# Interface variants of a minibinder against a Chloroflexota hydrolase

The starting design was a helical minibinder of 65 residues, set against an arginine-rich, mostly loop surface of a gamma-glutamyl-gamma-aminobutyrate hydrolase family protein from Chloroflexota.

Target sequence: MREGPLVAVPHWRAPTWERTKFYYDALEAGGARYLVVEGDELPDNVRGLLLTGGVDVDPRLYGETRGPLTDRPNRKRDAEELQLLRPALERDLPVLCICRGHELLNVALGGRLLQHIESNAHRWQEDGTSNWHDVAVDGSSHLSGVYGEGRTLRVNSRHHQGVTEESLAPSLRATARSSDGFVEAMESTDRRWVMGIQWHPERPEMHPDSLALFRAFGQVCE

Starting binder: MTLIEKVKSLDKEELKSMTQREWKAKLNALADEYDDDPYVLDVVEIAHSADTAKEFLEAIEKKFS

Computed backbone of the complex, before any changes:
Amino acid sequence: MREGPLVAVPHWRAPTWERTKFYYDALEAGGARYLVVEGDELPDNVRGLLLTGGVDVDPRLYGETRGPLTDRPNRKRDAEELQLLRPALERDLPVLCICRGHELLNVALGGRLLQHIESNAHRWQEDGTSNWHDVAVDGSSHLSGVYGEGRTLRVNSRHHQGVTEESLAPSLRATARSSDGFVEAMESTDRRWVMGIQWHPERPEMHPDSLALFRAFGQVCE
Amino acid sequence: MTLIEKVKSLDKEELKSMTQREWKAKLNALADEYDDDPYVLDVVEIAHSADTAKEFLEAIEKKFS
């Protein structure tokens, strides 16, 4: 077994092993090992944290009443993942947050979410396959270091909530945007390496290009 | 009636004929109705993760057969 940096990945009892395997395989392809964390204690020996997709974040966490199209929140999952995220940030570990993880990162740092995007441009298609749209990669950032400044990326999309410029947390900045104004990637302004990605780079449909992101994450966790 | 019994009692062909928005909204409403059920979190997570109503129904059957 190859000795890569150990990345914590929270486990919530997802119904299908194949989807959690996408995250694990992507981490390994990037040169990391993973530790599945059950509960709210971040092990001392991990070198990074990955937050995965899942059900909607509880709007009470950003001071709102739950809207009619927001999933029933998994408050235990919210609490456990916040308890992992907080010490990861305090220890200045690299953090990669995907889809729900992107949204939870924003909320954890004092931002809000748009609870339902009226357009169908961001949510999965009627047959269950991903939708696809462009994102514009901004300025000098960790993301632009992987993909190039000013590049337009074609990304998969499987979400109905989002982060807008208005709802973005003060200590995060947008590093990729959709043409309809959503923050599709964001990075900490005051931590070494903390990134949110609204799309699903872990899914094989994004390979091989998305593997560069996981290699960058694995390298920074060394 | 348990949440799992309620979910298994749904008209499967009707559910499969719904849009993604419709069948997921229906499951969210059931989850609200059955908020104290011991399996409500499992059902919500399965509903969110499933790509289609068919996949949701199959996952429920596999887990709660």

Binder helix 3 lay along target W124, E126 and R72, while helix 4 covered target W12, P15, V55 and N74. Binder D32, D35, E45, D51 and E55 formed salt bridges with target arginines. All structures and binding changes were predicted by computation, with nothing measured in the lab. Each trial modified the best design so far, called the reference, and was compared with it.

## Helix 4 and the following loop

In trial 1, with E45A in place, the target was predicted to be engaged about as well as by the starting design. The glutamate had formed hydrogen bonds with target W12 and N74 and a salt bridge with R77, whereas alanine only grazed P15 and V55. New contacts elsewhere, including a salt bridge from binder R21 to target E118, may have compensated. The change was not kept.

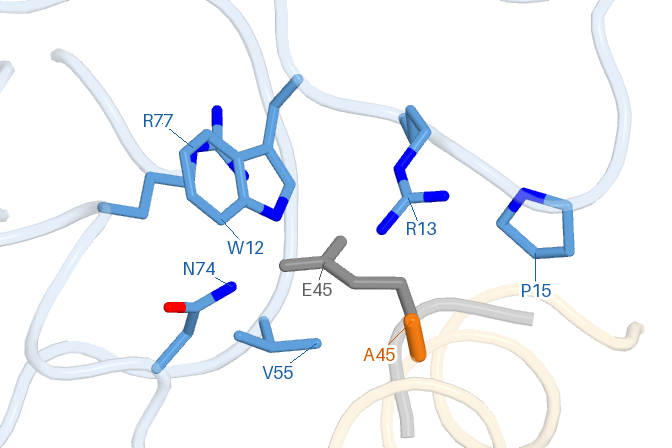
E45A near target W12, N74 and R77, with the old side chain gray, the new one orange and target residues blue. Throughout, dashed lines are the polar contacts of just the one model drawn; the text goes by what most predictions agree on, which may be fewer bonds.

After L41D, in trial 2, the modelled interface was plausibly far more stable. Leucine had rested against target N74. Aspartate kept that contact, reached target W12 and formed a salt bridge with R72, suggesting that a carboxylate suited this basic patch better than a hydrocarbon. This variant became the reference.

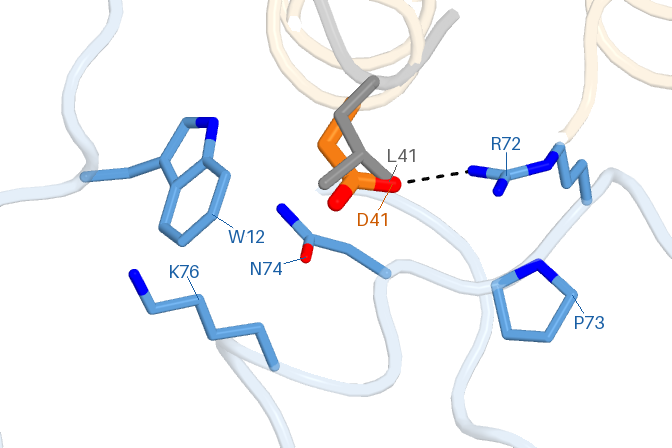
L41D beside target W12, R72 and N74.

Relative to the reference, A50S in trial 3 gave a roughly equivalent predicted binder. Alanine in this loop had only brushed target R19, and serine found no lasting partner for its hydroxyl. The reference was unchanged.

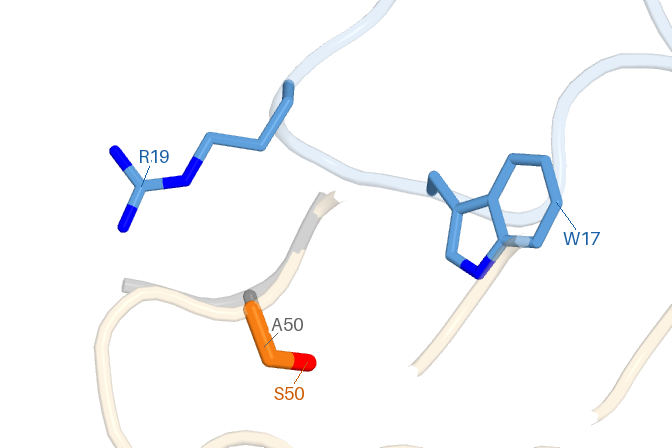
A50S near target W17 and R19.

## Helix 3 and the region around binder D51

In trial 4, the variant with R21K and D51N lost heavily on predicted affinity. Binder R21 had sat near the like charge of target R123, and lysine only skimmed L69 and E126. Binder D51 had formed salt bridges with target R19 and R158, which asparagine replaced with hydrogen bonds. Removing a negative charge between arginines was a likely cost, although the trial did not separate the changes. Both were dropped.

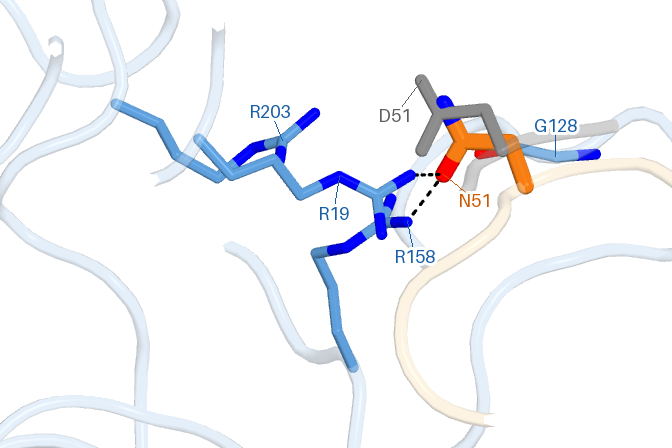
D51N among target R19, G128, R158 and R203.

With T19K, N28F and D51Y in trial 5, predicted engagement was far worse than with the reference. Neither binder K19 nor Y51 held a steady target contact, so the D51 salt bridges were gone. Binder F28 lay against target R72 but lacked the asparagine's hydrogen bond to its backbone. The binder shifted, its Q20 lost hold of target W124 and E126, and the set was discarded.

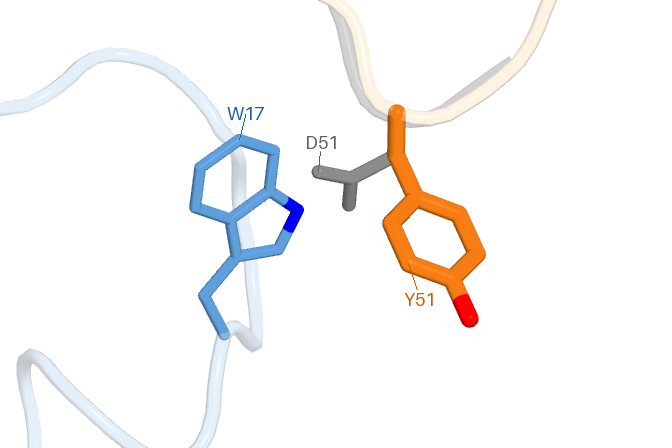
D51Y near target W17, with the old binder superposed on the new pose.

The computed interface after A31T and D32N, in trial 6, was plausibly far less stable. Binder A31 had lightly touched target R72, and binder D32 had paired with target R66. The variant could not be placed reliably, so its contacts were unknown. The lost charge or the poor helix propensity of threonine could have contributed, and neither change was kept.

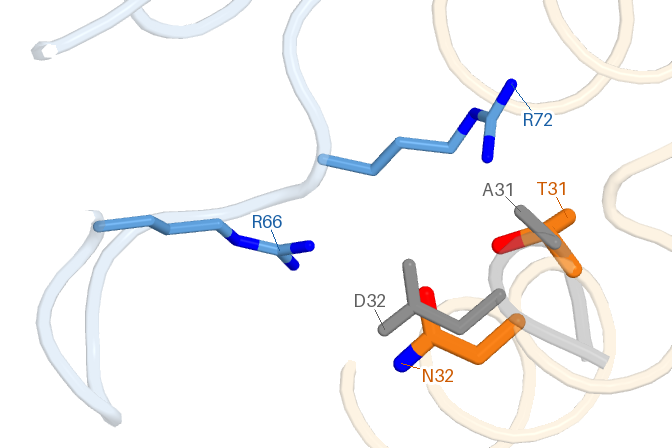
A31T and D32N with target R66 and R72.

In trial 7, R21K with A50S made a poorer predicted binder, which was set aside. Lysine left target R123 without finding a steady partner, and serine, like alanine, scarcely reached target R19. Because A50S alone had been neutral, R21K was the likelier cause, though the contacts did not show why. The larger loss in trial 4 suggested an additional cost from D51N.

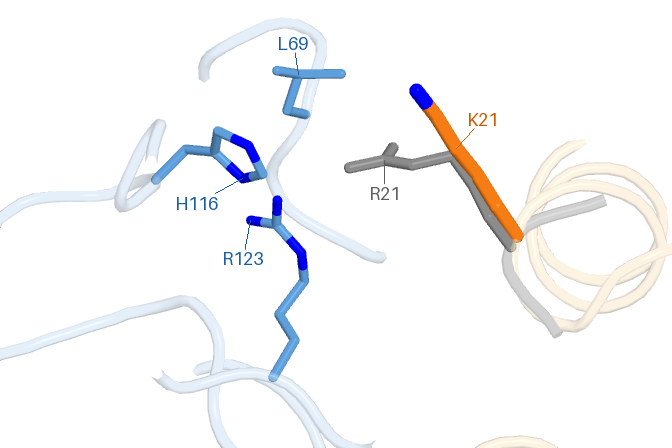
R21K near target L69, H116 and R123.

The variant with Q20A and S49D, in trial 8, won on predicted affinity. Alanine gave up the glutamine's packing against target W124, E126 and G128 but held a backbone hydrogen bond to E126. Aspartate retained the serine's backbone hydrogen bond to target R19, packed against P15 and R19, and bonded to the backbone of T16. These added contacts may explain the gain, but neither change was tested alone. Both entered the reference.

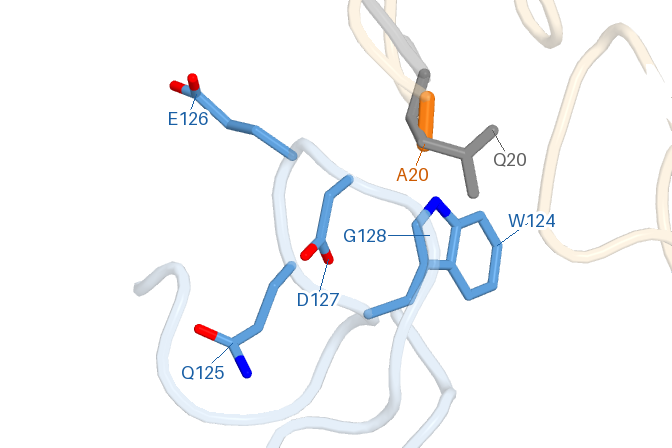
Q20A beside the target loop from W124 to G128.

## The helix 4 face and its flanks

With D41T and V44W in trial 9, the target was predicted to be held about as well as by the reference. Threonine reduced the salt bridge with target R72 to a hydrogen bond. Tryptophan kept the valine's contacts with target V55 and R72, adding D71 and a hydrogen bond to the R72 backbone, while binder H48 lost its bond to target G54. Gains and losses may have cancelled, and the reference stood.

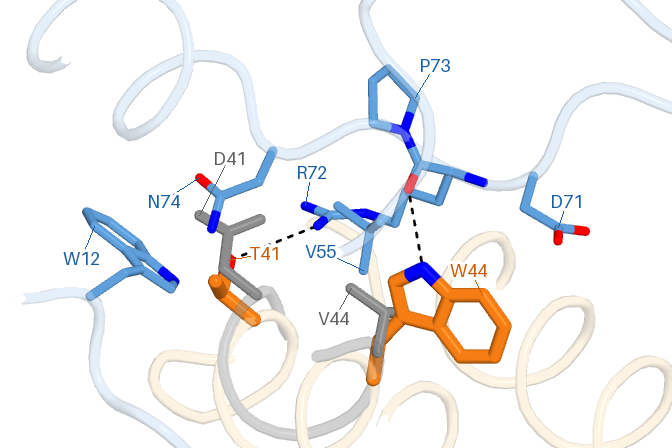
D41T and V44W against target W12, V55, D71, R72 and N74.

After E45M and D51L, in trial 10, the modelled interface appeared far less stable. Methionine packed among target W12, P15, G54 and V55 but lacked the glutamate's polar links to N74 and R77. Leucine touched target W124 in place of salt bridges to R19, R158 and R203, and the binder moved. The earlier tolerance of E45A pointed toward D51L as the larger cost. Neither was retained.

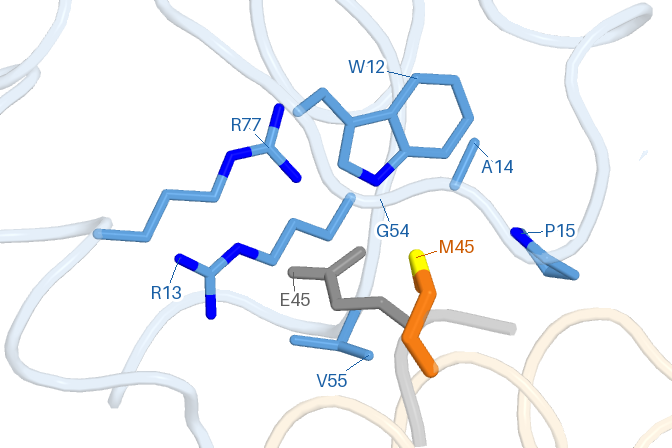
E45M among target W12, P15, V55 and R77.

In trial 11, D49S and D51F produced a much poorer predicted binder, also discarded. Serine lost the hydrogen bond to the target T16 backbone. Phenylalanine lay against target R19, R158 and R203, the arginines that aspartate had paired with, suggesting that packing could not substitute for charge there.

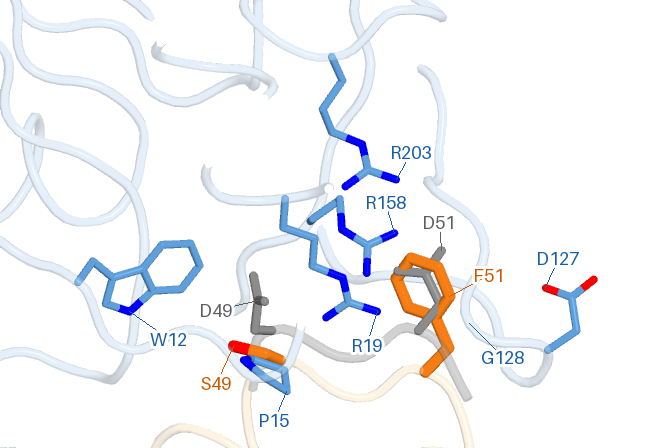
D49S and D51F with target P15, R19, R158 and R203.

The trial 12 variant, carrying R21E, I46Y and H48L, fell far behind on predicted affinity and was dropped. In the reference, binder R21 lay near target R123, binder I46 met target A14, and binder H48 hydrogen-bonded to the target G54 backbone. Leucine cannot form that bond and tyrosine may have been too bulky, but no dependable binding position emerged to test either idea.

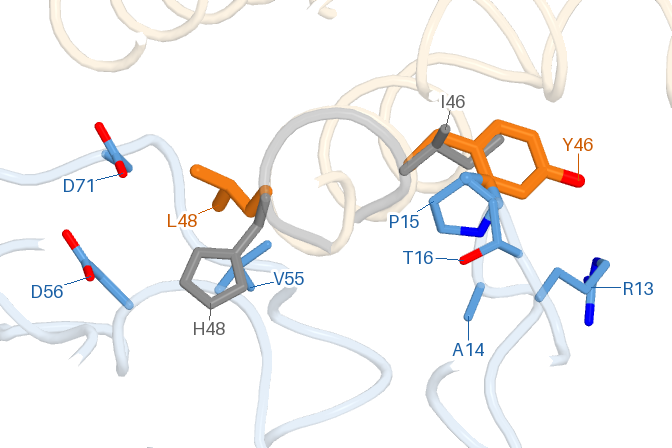
I46Y and H48L near target A14, P15, V55 and D71.

With D32N, E45F and E55L in trial 13, the target was expected to be engaged far worse. The three acids had paired with target R66, R77 and R19, respectively. The variant's placement was uncertain, but removing so much complementary charge was a plausible cause. The reference remained.

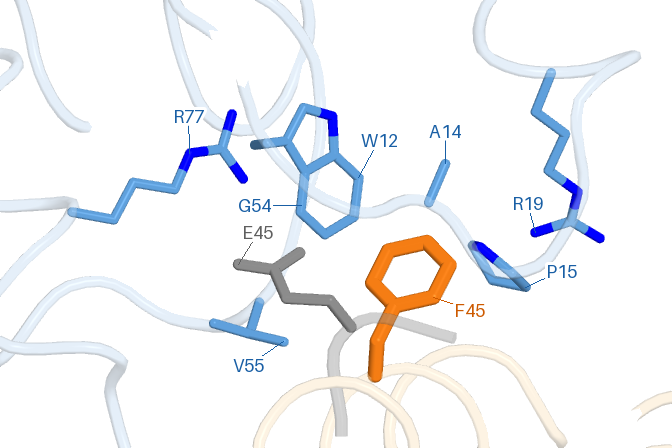
E45F near target W12, A14, V55 and R77.

The computed interface after R21H, D42I and I46V, in trial 14, was plausibly more stable. Histidine replaced the like-charge approach to target R123 with packing and bonded to the W124 backbone, which lysine had not done. Binder I42 traded a salt bridge with target R13 for packing against A14, and binder V46 maintained its position's contact with that alanine. Relief of repulsion may have helped, though no change was isolated. All three were carried forward.

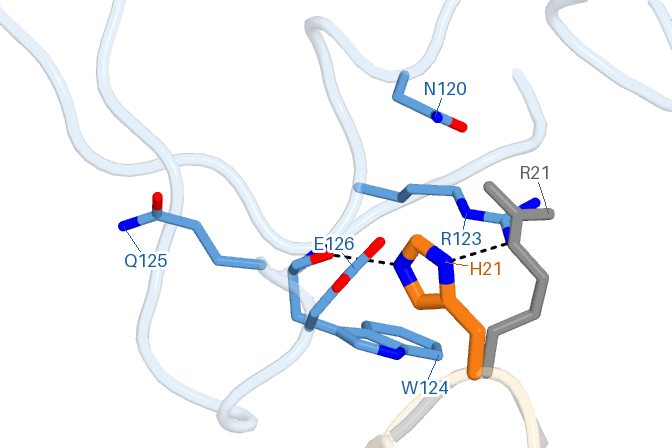
R21H beside target R123, W124 and E126.

## Helix 5 and the target segment around T16

Relative to the reference, E55W in trial 15 made a poorer predicted binder. Tryptophan spread over target T16, E18 and R19, but this packing apparently did not repay the lost salt bridge to R19. Glutamate was retained.

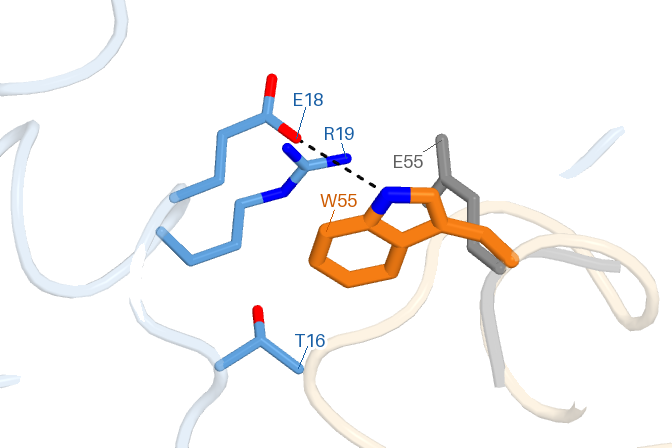
E55W against target T16, E18 and R19.

The K63E variant of trial 16 roughly tied on predicted affinity. Lysine had hardly reached target R13, whereas glutamate contacted A14 and P15 and hydrogen-bonded to T16. Binder helix 4 lost packing against target W12 and A14, possibly offsetting the gain. The change was not adopted.

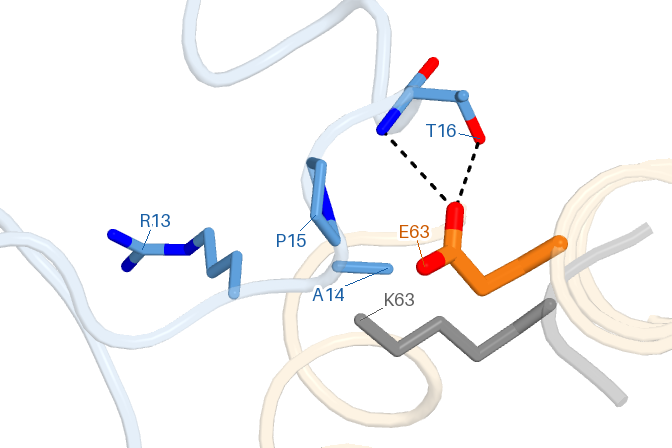
K63E along target R13, A14, P15 and T16.

With V46I in trial 17, predicted engagement was about equal to that of the reference. Valine had packed against target A14, while isoleucine only grazed T16. Valine stayed, but the neutral reversal suggested that the gain in trial 14 came mainly from R21H, D42I or both.

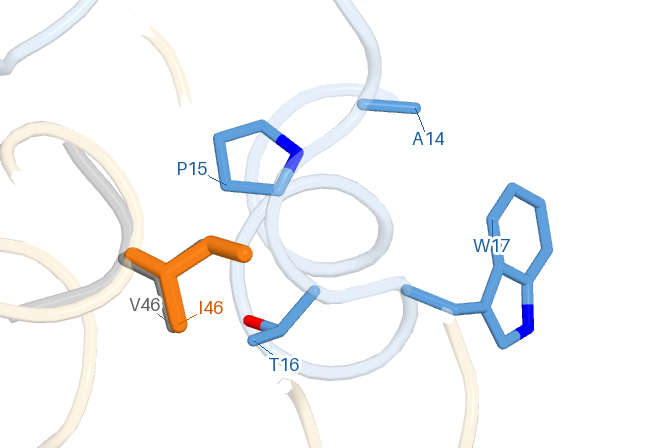
V46I near target A14, P15 and T16.

## The complete interface

The best design was that of trial 14. It carried Q20A, R21H, L41D, D42I, I46V and S49D, had a confidently modelled interface, and was predicted to bind far better than the start.

Final binder: MTLIEKVKSLDKEELKSMTAHEWKAKLNALADEYDDDPYVDIVVEVAHDADTAKEFLEAIEKKFS

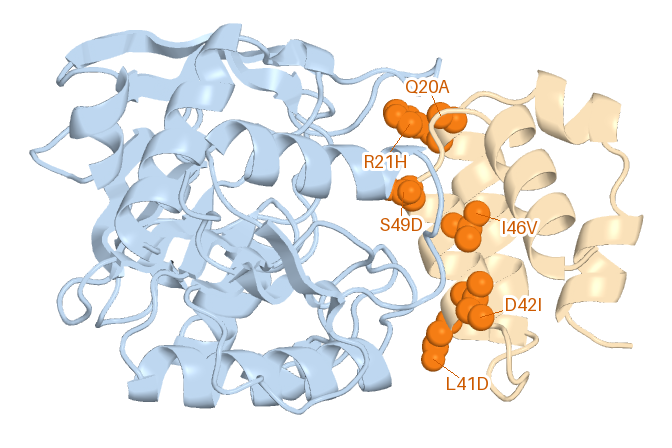
The final complex, with the target pale blue, the binder pale orange and side chains that differ from the start as orange spheres.

Overall, the predictions favored acidic side chains facing the target's arginines. Single changes supported aspartate at binder position 41, opposite target R72, and glutamate at binder position 55, opposite target R19. Combined changes supported binder D51, amid target R19, R158 and R203, and binder D32, opposite target R66, since every variant lacking either fared far worse. Polar groups able to reach the target backbone, as with binder H21, H48 and D49, also appeared favorable, though none was tested alone.

The binder tolerated alanine at position 45, valine or isoleucine at 46, serine at 50 and glutamate at 63. The predictions argued against lysine at binder position 21, against neutralizing positions 32 and 51, and against exchanging the salt bridges at 51 and 55 for hydrophobic bulk.